# A nanobody against a Chloroflexota thymidylate synthase

The surface covered by this nanobody combined short strands, an acidic loop and parts of neighbouring helices. It belonged to a thymidylate synthase from Chloroflexota, of which the sequence shown may be a single domain. Nothing was assayed: all structures and effects on binding were computed.

Target: MNALSNNIGAPDITAQSIITATPNQVSSTLGEEAAILDPEQGEYYGLDEVGALIWNTIQQPATVAAICAVVMAEYDVEPAECEADVIALVSELHNAGLVEVK

Starting nanobody: QVQLVESGGGSVQAGGSLRLSCAASGSIFSFLVVGWFRQAPGKEREGVAALLIRSGITYYANSVKGRFTVSLDNAKNTVYLQMNSLKPEDTALYYCAAIEHTPFARMGPENFDYWGQGTQVTVSA

The predicted pose of the binder on its target:
């Protein structure tokens, strides 16, 4: 497998991509927001209410399509817009080393 | 243009207390995070505490945990840093800083969008 791109590009994320939070973080959710501590990197991250909903959903493997369904159940957003926003967020999480993409 | 203004600094003897204020010119709910940083002479700026605005989740540096408390007063559009049991090592210029509302942000100082001018805290032995 080309497991490694030498130019280290982000994976192509589609509606069928399966997203899972990586196992090494400590996180808390309080009401509307979430926070993540990556103890190996010593990094802290904040998530707003939409980000927290997505983060909570991917504590178990979920496709982008399934994540979008969860988001649209809570927020009035068009499907194509939701998919674009979810992909953008997941890409940022992946760049930070917080999720796996399959 | 959003502005952050710190106040409440001053001189105090070791063991004393001070409360710093960070007032925002716009709605504080336009932010994801408000954080407090400090810089002592000859040292790098370091994070002290942070508050996620909508949830109230807080973080503290190990050096201040148990002594400092960050809080939000919605009515005054102001974040506070209550500093108790102050030590000479707490002497520094204290800054408040904020990250704009966004779904996801890393909380390193390089990612804070707005910074106040700072307020001096001096703790004498």
């Amino acid at each position: 497998m080309n497991a490694l791109s030498n130019n280290i590009g982000a994976p192509d994320i589609t509606a069928q991509s399966i997203i899972t939070a990586t196992p090494n973080q400590v996180s808390s959710t309080l009401g509307e927001e979430a926070a993540i501590l990556d103890p190996e990197q010593g990094e802290y991250y904040g998530l707003d209410e939409v980000g927290a909903l997505i983060w909570n959903t991917i504590q178990q493997p979920a496709t982008v399509a399934a994540i979008c369904a969860v988001v649209m159940a809570e927020y009035d957003v068009e499907p194509a817009e939701c998919e674009a926003d979810v992909i953008a967020l997941v890409s940022e999480l992946h760049n930070a080393g917080l999720v796996e993409v399959k | 243009q959003v502005q952050l203004v710190e106040s409440g600094g001053g001189s105090v003897q070791a063991g004393g207390s001070l409360r710093l204020s960070c007032a925002a010119s716009g709605s504080i709910f336009s932010f994801l995070v408000v954080g407090w940083f400090r810089q002592a002479p000859g040292k790098e700026r370091e994070g002290v505490a942070a508050l996620l605005i909508r949830s109230g989740i807080t973080y503290y540096a190990n050096s201040v945990k148990g002594r400092f408390t960050v809080s939000l007063d919605n009515a005054k559009n102001t974040v506070y840093l209550q500093m108790n049991s102050l030590k000479p090592e707490d002497t520094a210029l204290y800054y408040c800083a904020a990250i704009e509302h966004t779904p996801f942000a890393r909380m390193g100082p390089e990612n804070f969008d707005y910074w106040g001018q700072g307020t001096q805290v001096t703790v004498s032995a």

Residues are numbered sequentially along each chain, without an antibody numbering scheme. The binder's CDR2 lay over the target's L30, E33, A34 and A35, while CDR3 followed target residues E43 to D48 and reached the helix bearing L89, E92 and L93. Each candidate was made by mutating the baseline, the best binder so far, and was compared with it.

## 1. H101F

The binder's H101, in CDR3, rested against the target's D48 and hydrogen-bonded to it. Following H101F, predicted binding was greatly reduced, and the starting design remained the baseline. The candidate could not be placed reliably on the target. Phenylalanine has no polar group to offer a carboxylate, which probably made it a poor neighbour for D48.

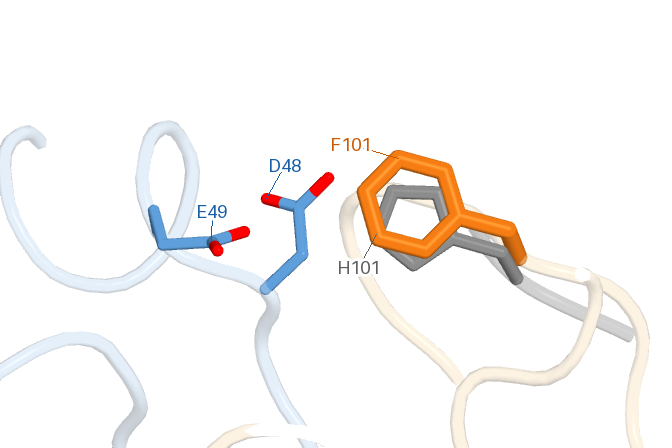
H101F near target D48 and E49, with the old side chain gray, the new one orange and target residues blue. Each close-up shows one of several predicted models, with close polar atoms joined by dashes; only those that persist from model to model count as bonds in the text.

## 2. R54N

R54, in CDR2, formed a salt bridge with target E49 and met target E33 through packing and a backbone hydrogen bond. In the model, the R54N variant performed on par with the baseline, and it was not adopted. Asparagine gave up the salt bridge but touched and hydrogen-bonded to E33, suggesting that a neutral polar residue could serve here.

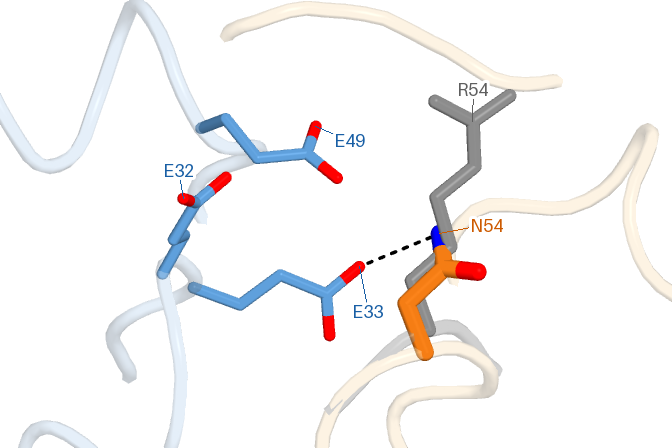
R54N with target E32, E33 and E49.

## 3. L52Y

The binder's L52, also in CDR2, leaned on target E33. L52Y appeared to impair predicted binding severely and was discarded. No dependable arrangement of the complex emerged. Tyrosine's extra length and polar tip may have been hard to accommodate against the target's strands.

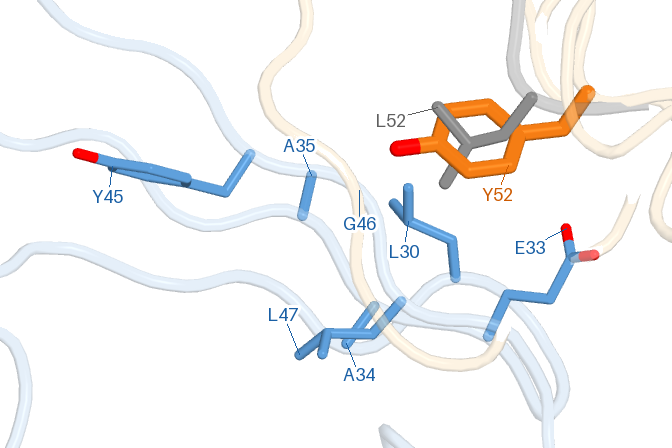
L52Y among target E33, A34, A35 and G46.

## 4. S55R and F104Y

The binder's S55 hydrogen-bonded to target E33 and touched L30, while its F104 sat among target Y45, L47, L89, E92, L93 and L98. S55R with F104Y was expected to lower affinity sharply, and both were dropped. The model found no convincing pose. Arginine might have crowded the serine's site, or tyrosine might have brought a hydroxyl into a largely nonpolar pocket; this candidate could not separate the two.

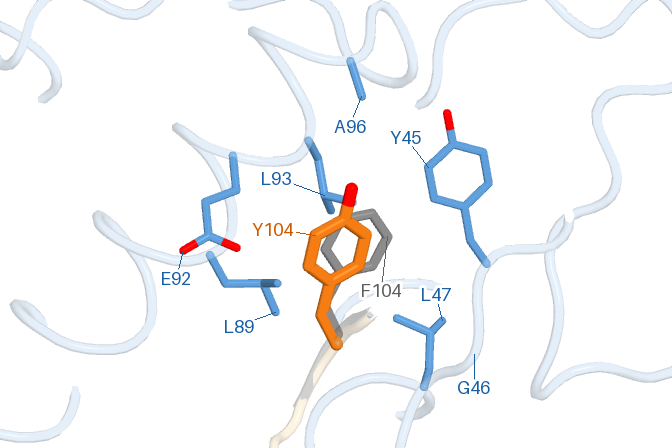
F104Y with target Y45, L47, L89, E92 and L93.

## 5. T102V and F104M

T102, in CDR3, only grazed target D48, whereas F104 occupied the pocket between the target's strand and helix. Relative to the baseline, T102V with F104M gave a poorer predicted binder, which was set aside. Valine remained marginal to D48. Methionine kept most of the pocket contacts but missed target L98, and the binder's P103 lost its packing against D48. A flexible chain may have filled the pocket less well than a ring, although T102V could have shared the cost.

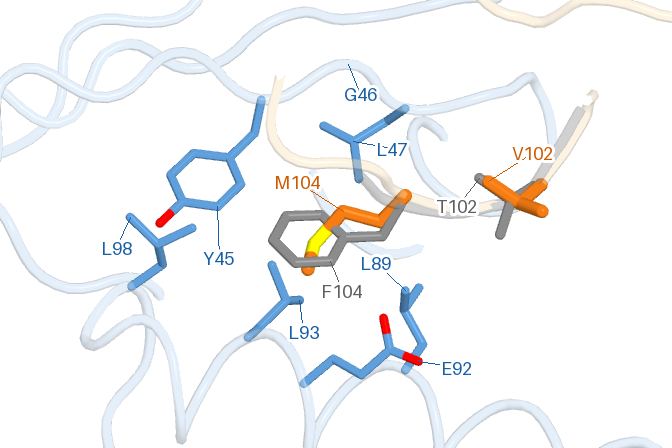
F104M and T102V, with target Y45, L47, L89, L93 and L98.

## 6. L52F and I57L

In CDR2, L52 touched target E33, and I57 lay against target L30 and A34. Computed binding strength for the L52F, I57L variant seemed level with the baseline, which stayed in place.

F52 added contacts with target A35 and G46, and L57 reached S28. The binder's Y59 gained a hydrogen bond to target Y44, but H101 lost its bond to D48, and other CDR3 contacts shifted. Gains and losses may have cancelled. Since phenylalanine could fit at 52, the hydroxyl became the likelier problem in L52Y.

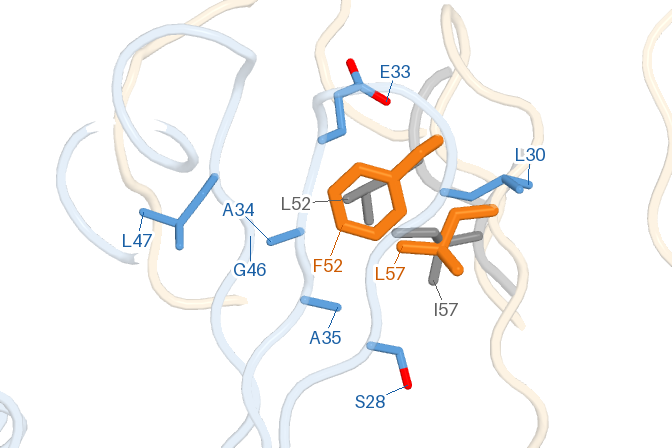
I57L and L52F over target S28, L30, E33, A34, A35 and G46.

## 7. G56Q and Y59L

The binder's G56 had no persistent contact with the target, and Y59 covered target A35 and Y44. Following G56Q and Y59L, predicted binding was enhanced, and this candidate became the baseline.

Q56 likewise made no lasting contact, L59 kept the tyrosine's partners, and the binder's R106 lost touch with target E43. These contacts did not explain the gain. Leucine may have fitted the nonpolar patch more comfortably, but neither mutation could be credited from this comparison alone.

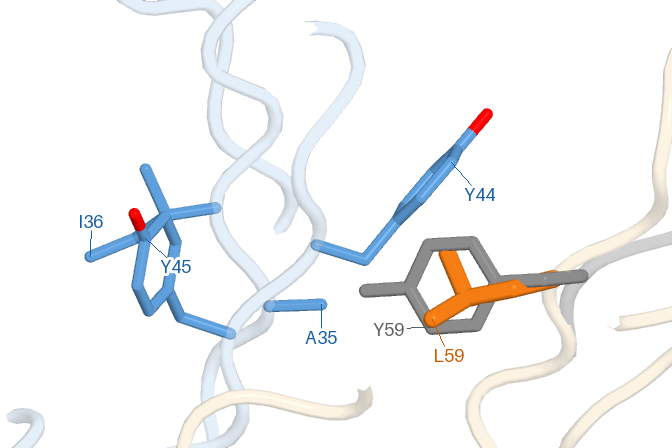
Y59L beside target A35, I36, Y44 and Y45.

## 8. I57P and T102I

In the new baseline, I57 spanned target T29, L30, E33 and A34, and T102 brushed target D48. The I57P, T102I variant was predicted to perform worse than the baseline and was not kept.

Proline retained only L30 and E33, while I102 stayed peripheral. The binder's L52 and S55 found extra contacts, but its L32 drew away from target G46 and its P103 stopped packing against D48. Proline's short, constrained ring may have reshaped CDR2, though the effect of T102I was not separable.

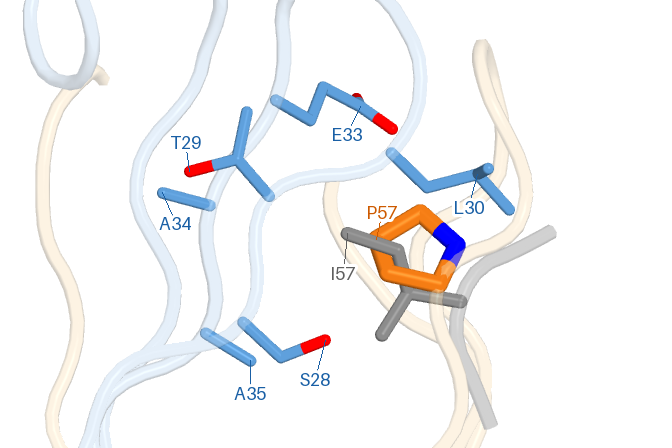
I57P with target T29, L30, E33 and A34.

## 9. T102P

Here the binder's T102, with its slight contact to target D48, was mutated alone. In the computation, T102P appeared to impair binding greatly, and threonine was retained. The complex had no trustworthy pose. A second proline directly before P103 may have distorted the CDR3 backbone that hydrogen-bonded to the target.

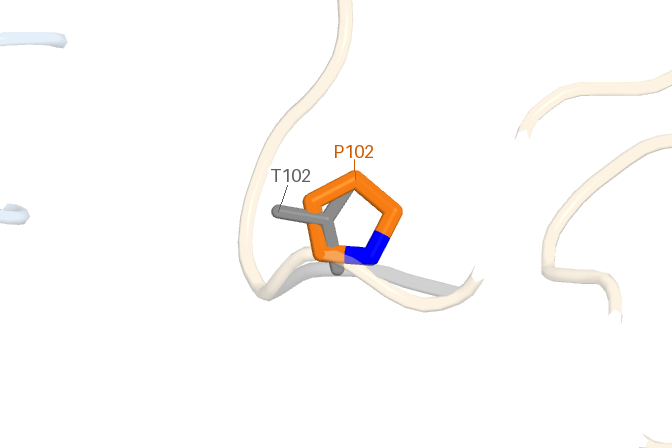
T102P, with no target residue close enough to be drawn.

## 10. L52F and A105N

The binder's L52 touched target E33, and A105 made a main-chain hydrogen bond with target G46. Together, L52F and A105N were expected to lower affinity steeply, leaving the baseline unchanged.

F52 spread over target E33, A34, A35 and G46, and N105 kept the main-chain bond, but H101 lost its hydrogen bond to D48. Candidate 6 had carried L52F and lost that same bond without a net penalty. Suspicion therefore fell on the larger, polar asparagine, or on its combination with F52.

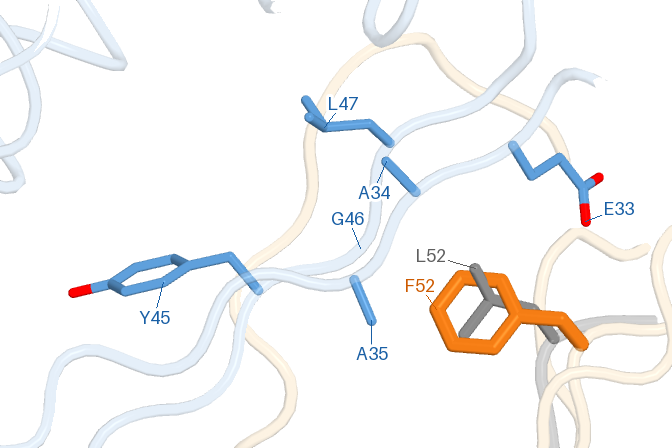
L52F with target E33, A34, A35 and G46.

## 11. I53W

I53, in CDR2, made only glancing contact with target E33. Relative to the baseline, I53W made the nanobody a better predicted binder, and it was carried forward with G56Q and Y59L.

Tryptophan scarcely met E33 either, although the binder's R106 regained contact with target E43. The large ring may have steadied the binder's own loops, but its contacts with the target offered no direct explanation.

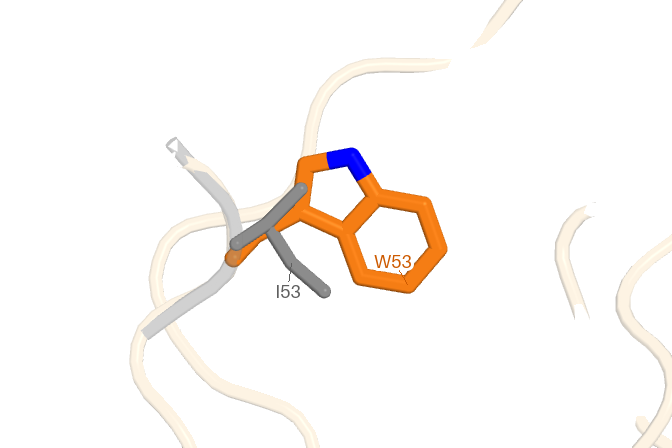
I53W, with no target residue near enough to be shown.

## 12. S55I

The binder's S55 nestled against target E33, with both backbone and side-chain hydrogen bonding. Predicted binding strength for the S55I variant seemed far lower than for the baseline, so serine stayed. The binder could not be positioned with confidence. Isoleucine removed the hydroxyl and added branched bulk beside a carboxylate, suggesting that the site favored a small polar residue.

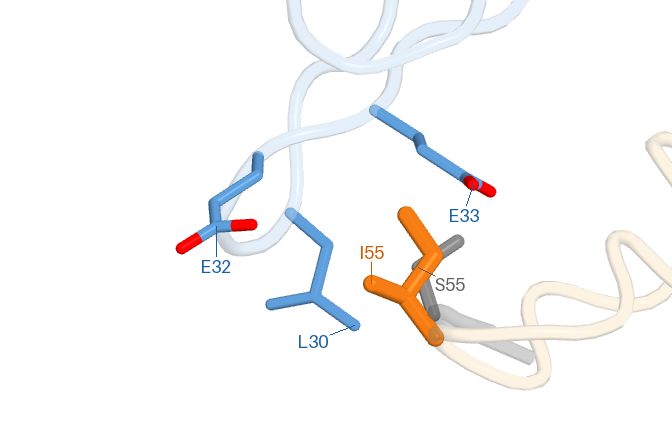
S55I with target L30, E32 and E33.

## 13. S55R and F104Y

This pair recurred on the updated baseline, where S55 still bonded to target E33 and the pocket around F104 also included target A96. Following S55R and F104Y, computed binding was again greatly reduced, and the pair was rejected. Once more the pose was uncertain. Arginine's charge should suit glutamate, so any harm from it more plausibly came from its size.

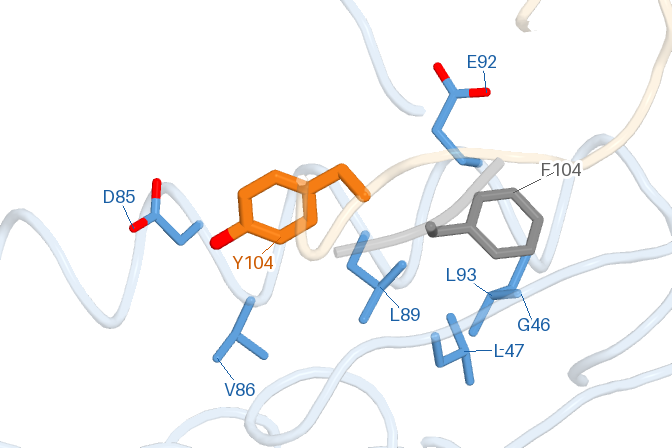
F104Y with target L47, D85, V86, L89, E92 and L93.

## 14. L52V

The binder's L52 still rested on target E33. Against the target, the L52V variant was predicted to perform worse than the baseline, and leucine was kept. Valine preserved the E33 contact, and the binder's R54 gained one with the same residue. No lost partner explained the decline, but the shorter side chain may have filled the space less snugly.

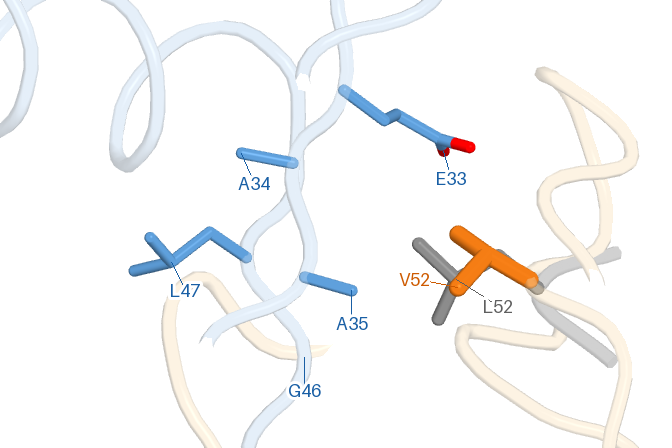
L52V beside target E33, A34, A35 and G46.

## 15. F104Y

This mutation was now made alone, at the binder ring enclosed by target Y45, L47, L89, E92, L93, A96 and L98. F104Y appeared to impair modelled binding and was not retained.

Tyrosine stayed in the pocket but lost A96 and L98, consistent with its hydroxyl displacing the ring in a nonpolar site. The penalty was smaller than in candidate 13, implying that S55R had added damage of its own.

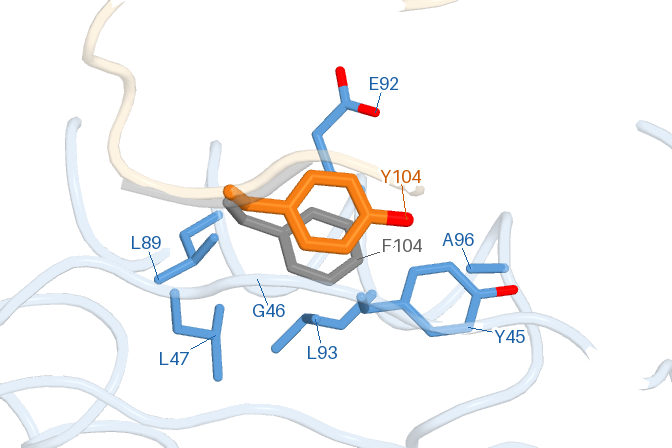
F104Y among target Y45, L47, L89, L93 and A96.

## 16. L59Y

The binder's L59 lay on target A35 and Y44, and this mutation restored the original tyrosine. L59Y was expected to lower affinity for the target, so leucine remained.

Tyrosine touched the same partners, but the binder's I57 lost target A34, perhaps nudged by the larger ring. This reversal isolated a preference for leucine at 59 in this background, while leaving the contribution of G56Q unknown.

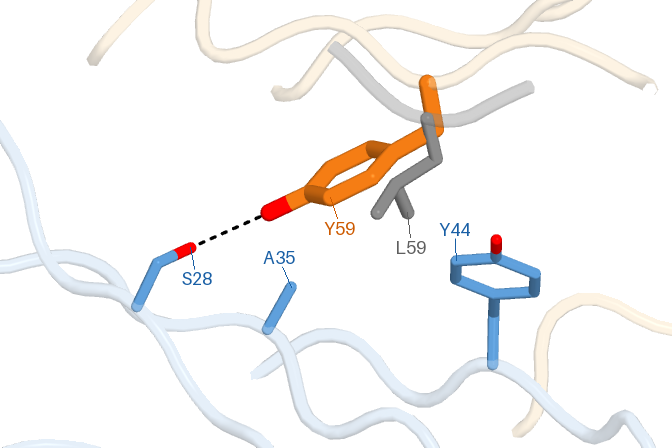
L59Y with target S28, A35 and Y44.

## 17. I57F and L59I

The binder's I57 covered target T29, L30, E33 and A34, next to L59 on target A35 and Y44. Relative to the baseline, I57F with L59I gave an equivalent predicted binder and was not taken up. F57 met target S28, L30 and A35, while I59 kept only Y44. The ring may have compensated by taking over A35, as though the two positions shared one hydrophobic patch.

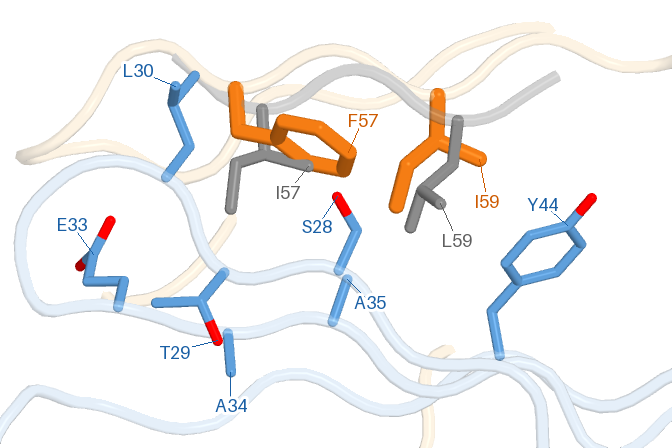
I57F and L59I across target S28, L30, A34, A35 and Y44.

## 18. F104T

The binder's F104 bridged the target's Y45 and L47 and its helical L89 and L93. Computed binding strength for the F104T variant seemed far lower than for the baseline, and it was discarded. No reliable pose was obtained. Small, polar threonine probably left much of the pocket empty.

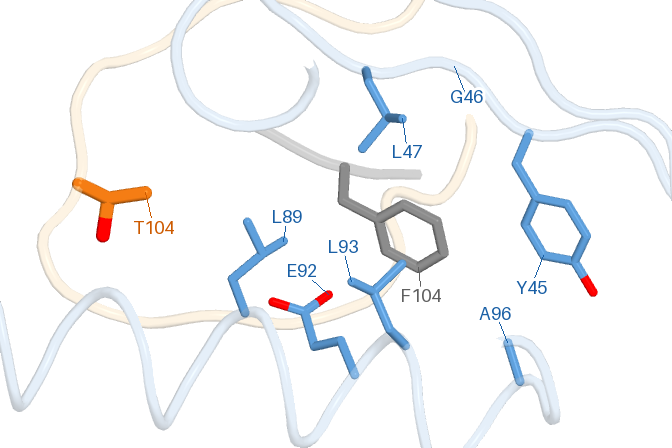
F104T laid onto the baseline's pose, with target Y45, L47, L89 and L93.

## 19. F104P

F104 sat in that pocket between P103 and A105, whose main chains bonded to target D48 and G46. Following F104P, predicted binding was drastically reduced, and phenylalanine was retained. The model could not settle on a placement. Proline likely both underfilled the pocket and constrained the bonded backbone.

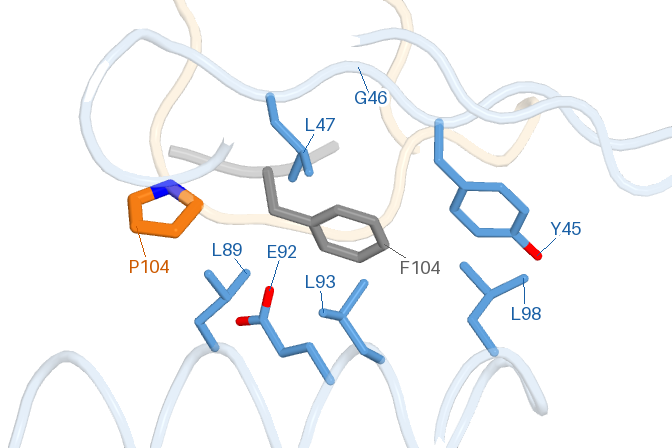
F104P with target Y45, L47, L89, L93 and L98.

## The resulting design and the target's preferences

The best design was candidate 11, carrying I53W, G56Q and Y59L, all in CDR2. It was predicted to bind better than the starting nanobody, with moderate confidence in its interface.

Final nanobody: QVQLVESGGGSVQAGGSLRLSCAASGSIFSFLVVGWFRQAPGKEREGVAALLWRSQITLYANSVKGRFTVSLDNAKNTVYLQMNSLKPEDTALYYCAAIEHTPFARMGPENFDYWGQGTQVTVSA

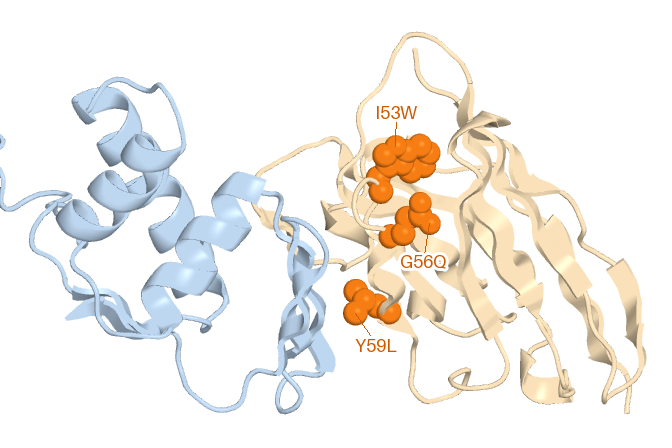
The whole final complex, with the target pale blue, the binder pale orange and the side chains that differ from the start as orange spheres.

In CDR3, the predictions favored phenylalanine at 104, filling the target's leucine-rich pocket. The binder's P103, A105 and M107 held main-chain hydrogen bonds with target D48, G46 and Y44, and R106 formed a salt bridge with target E43. Histidine was preferred to phenylalanine at 101 beside the acidic D48, and no candidate improved on T102 or A105.

In CDR2, the predictions favored a small hydrogen-bonding serine at 55 against target E33, leucine at 52, and hydrophobic side chains at 57 and 59, with leucine ahead of tyrosine at 59. Position 54 accepted arginine or asparagine. Tryptophan at 53 was favored despite minimal contact with the target.

The predictions argued against bulk at binder position 55, tyrosine or valine at 52, proline at 102, and tyrosine, threonine or proline at 104. I57P, F104M and A105N were also suspect, though each was seen only alongside another mutation.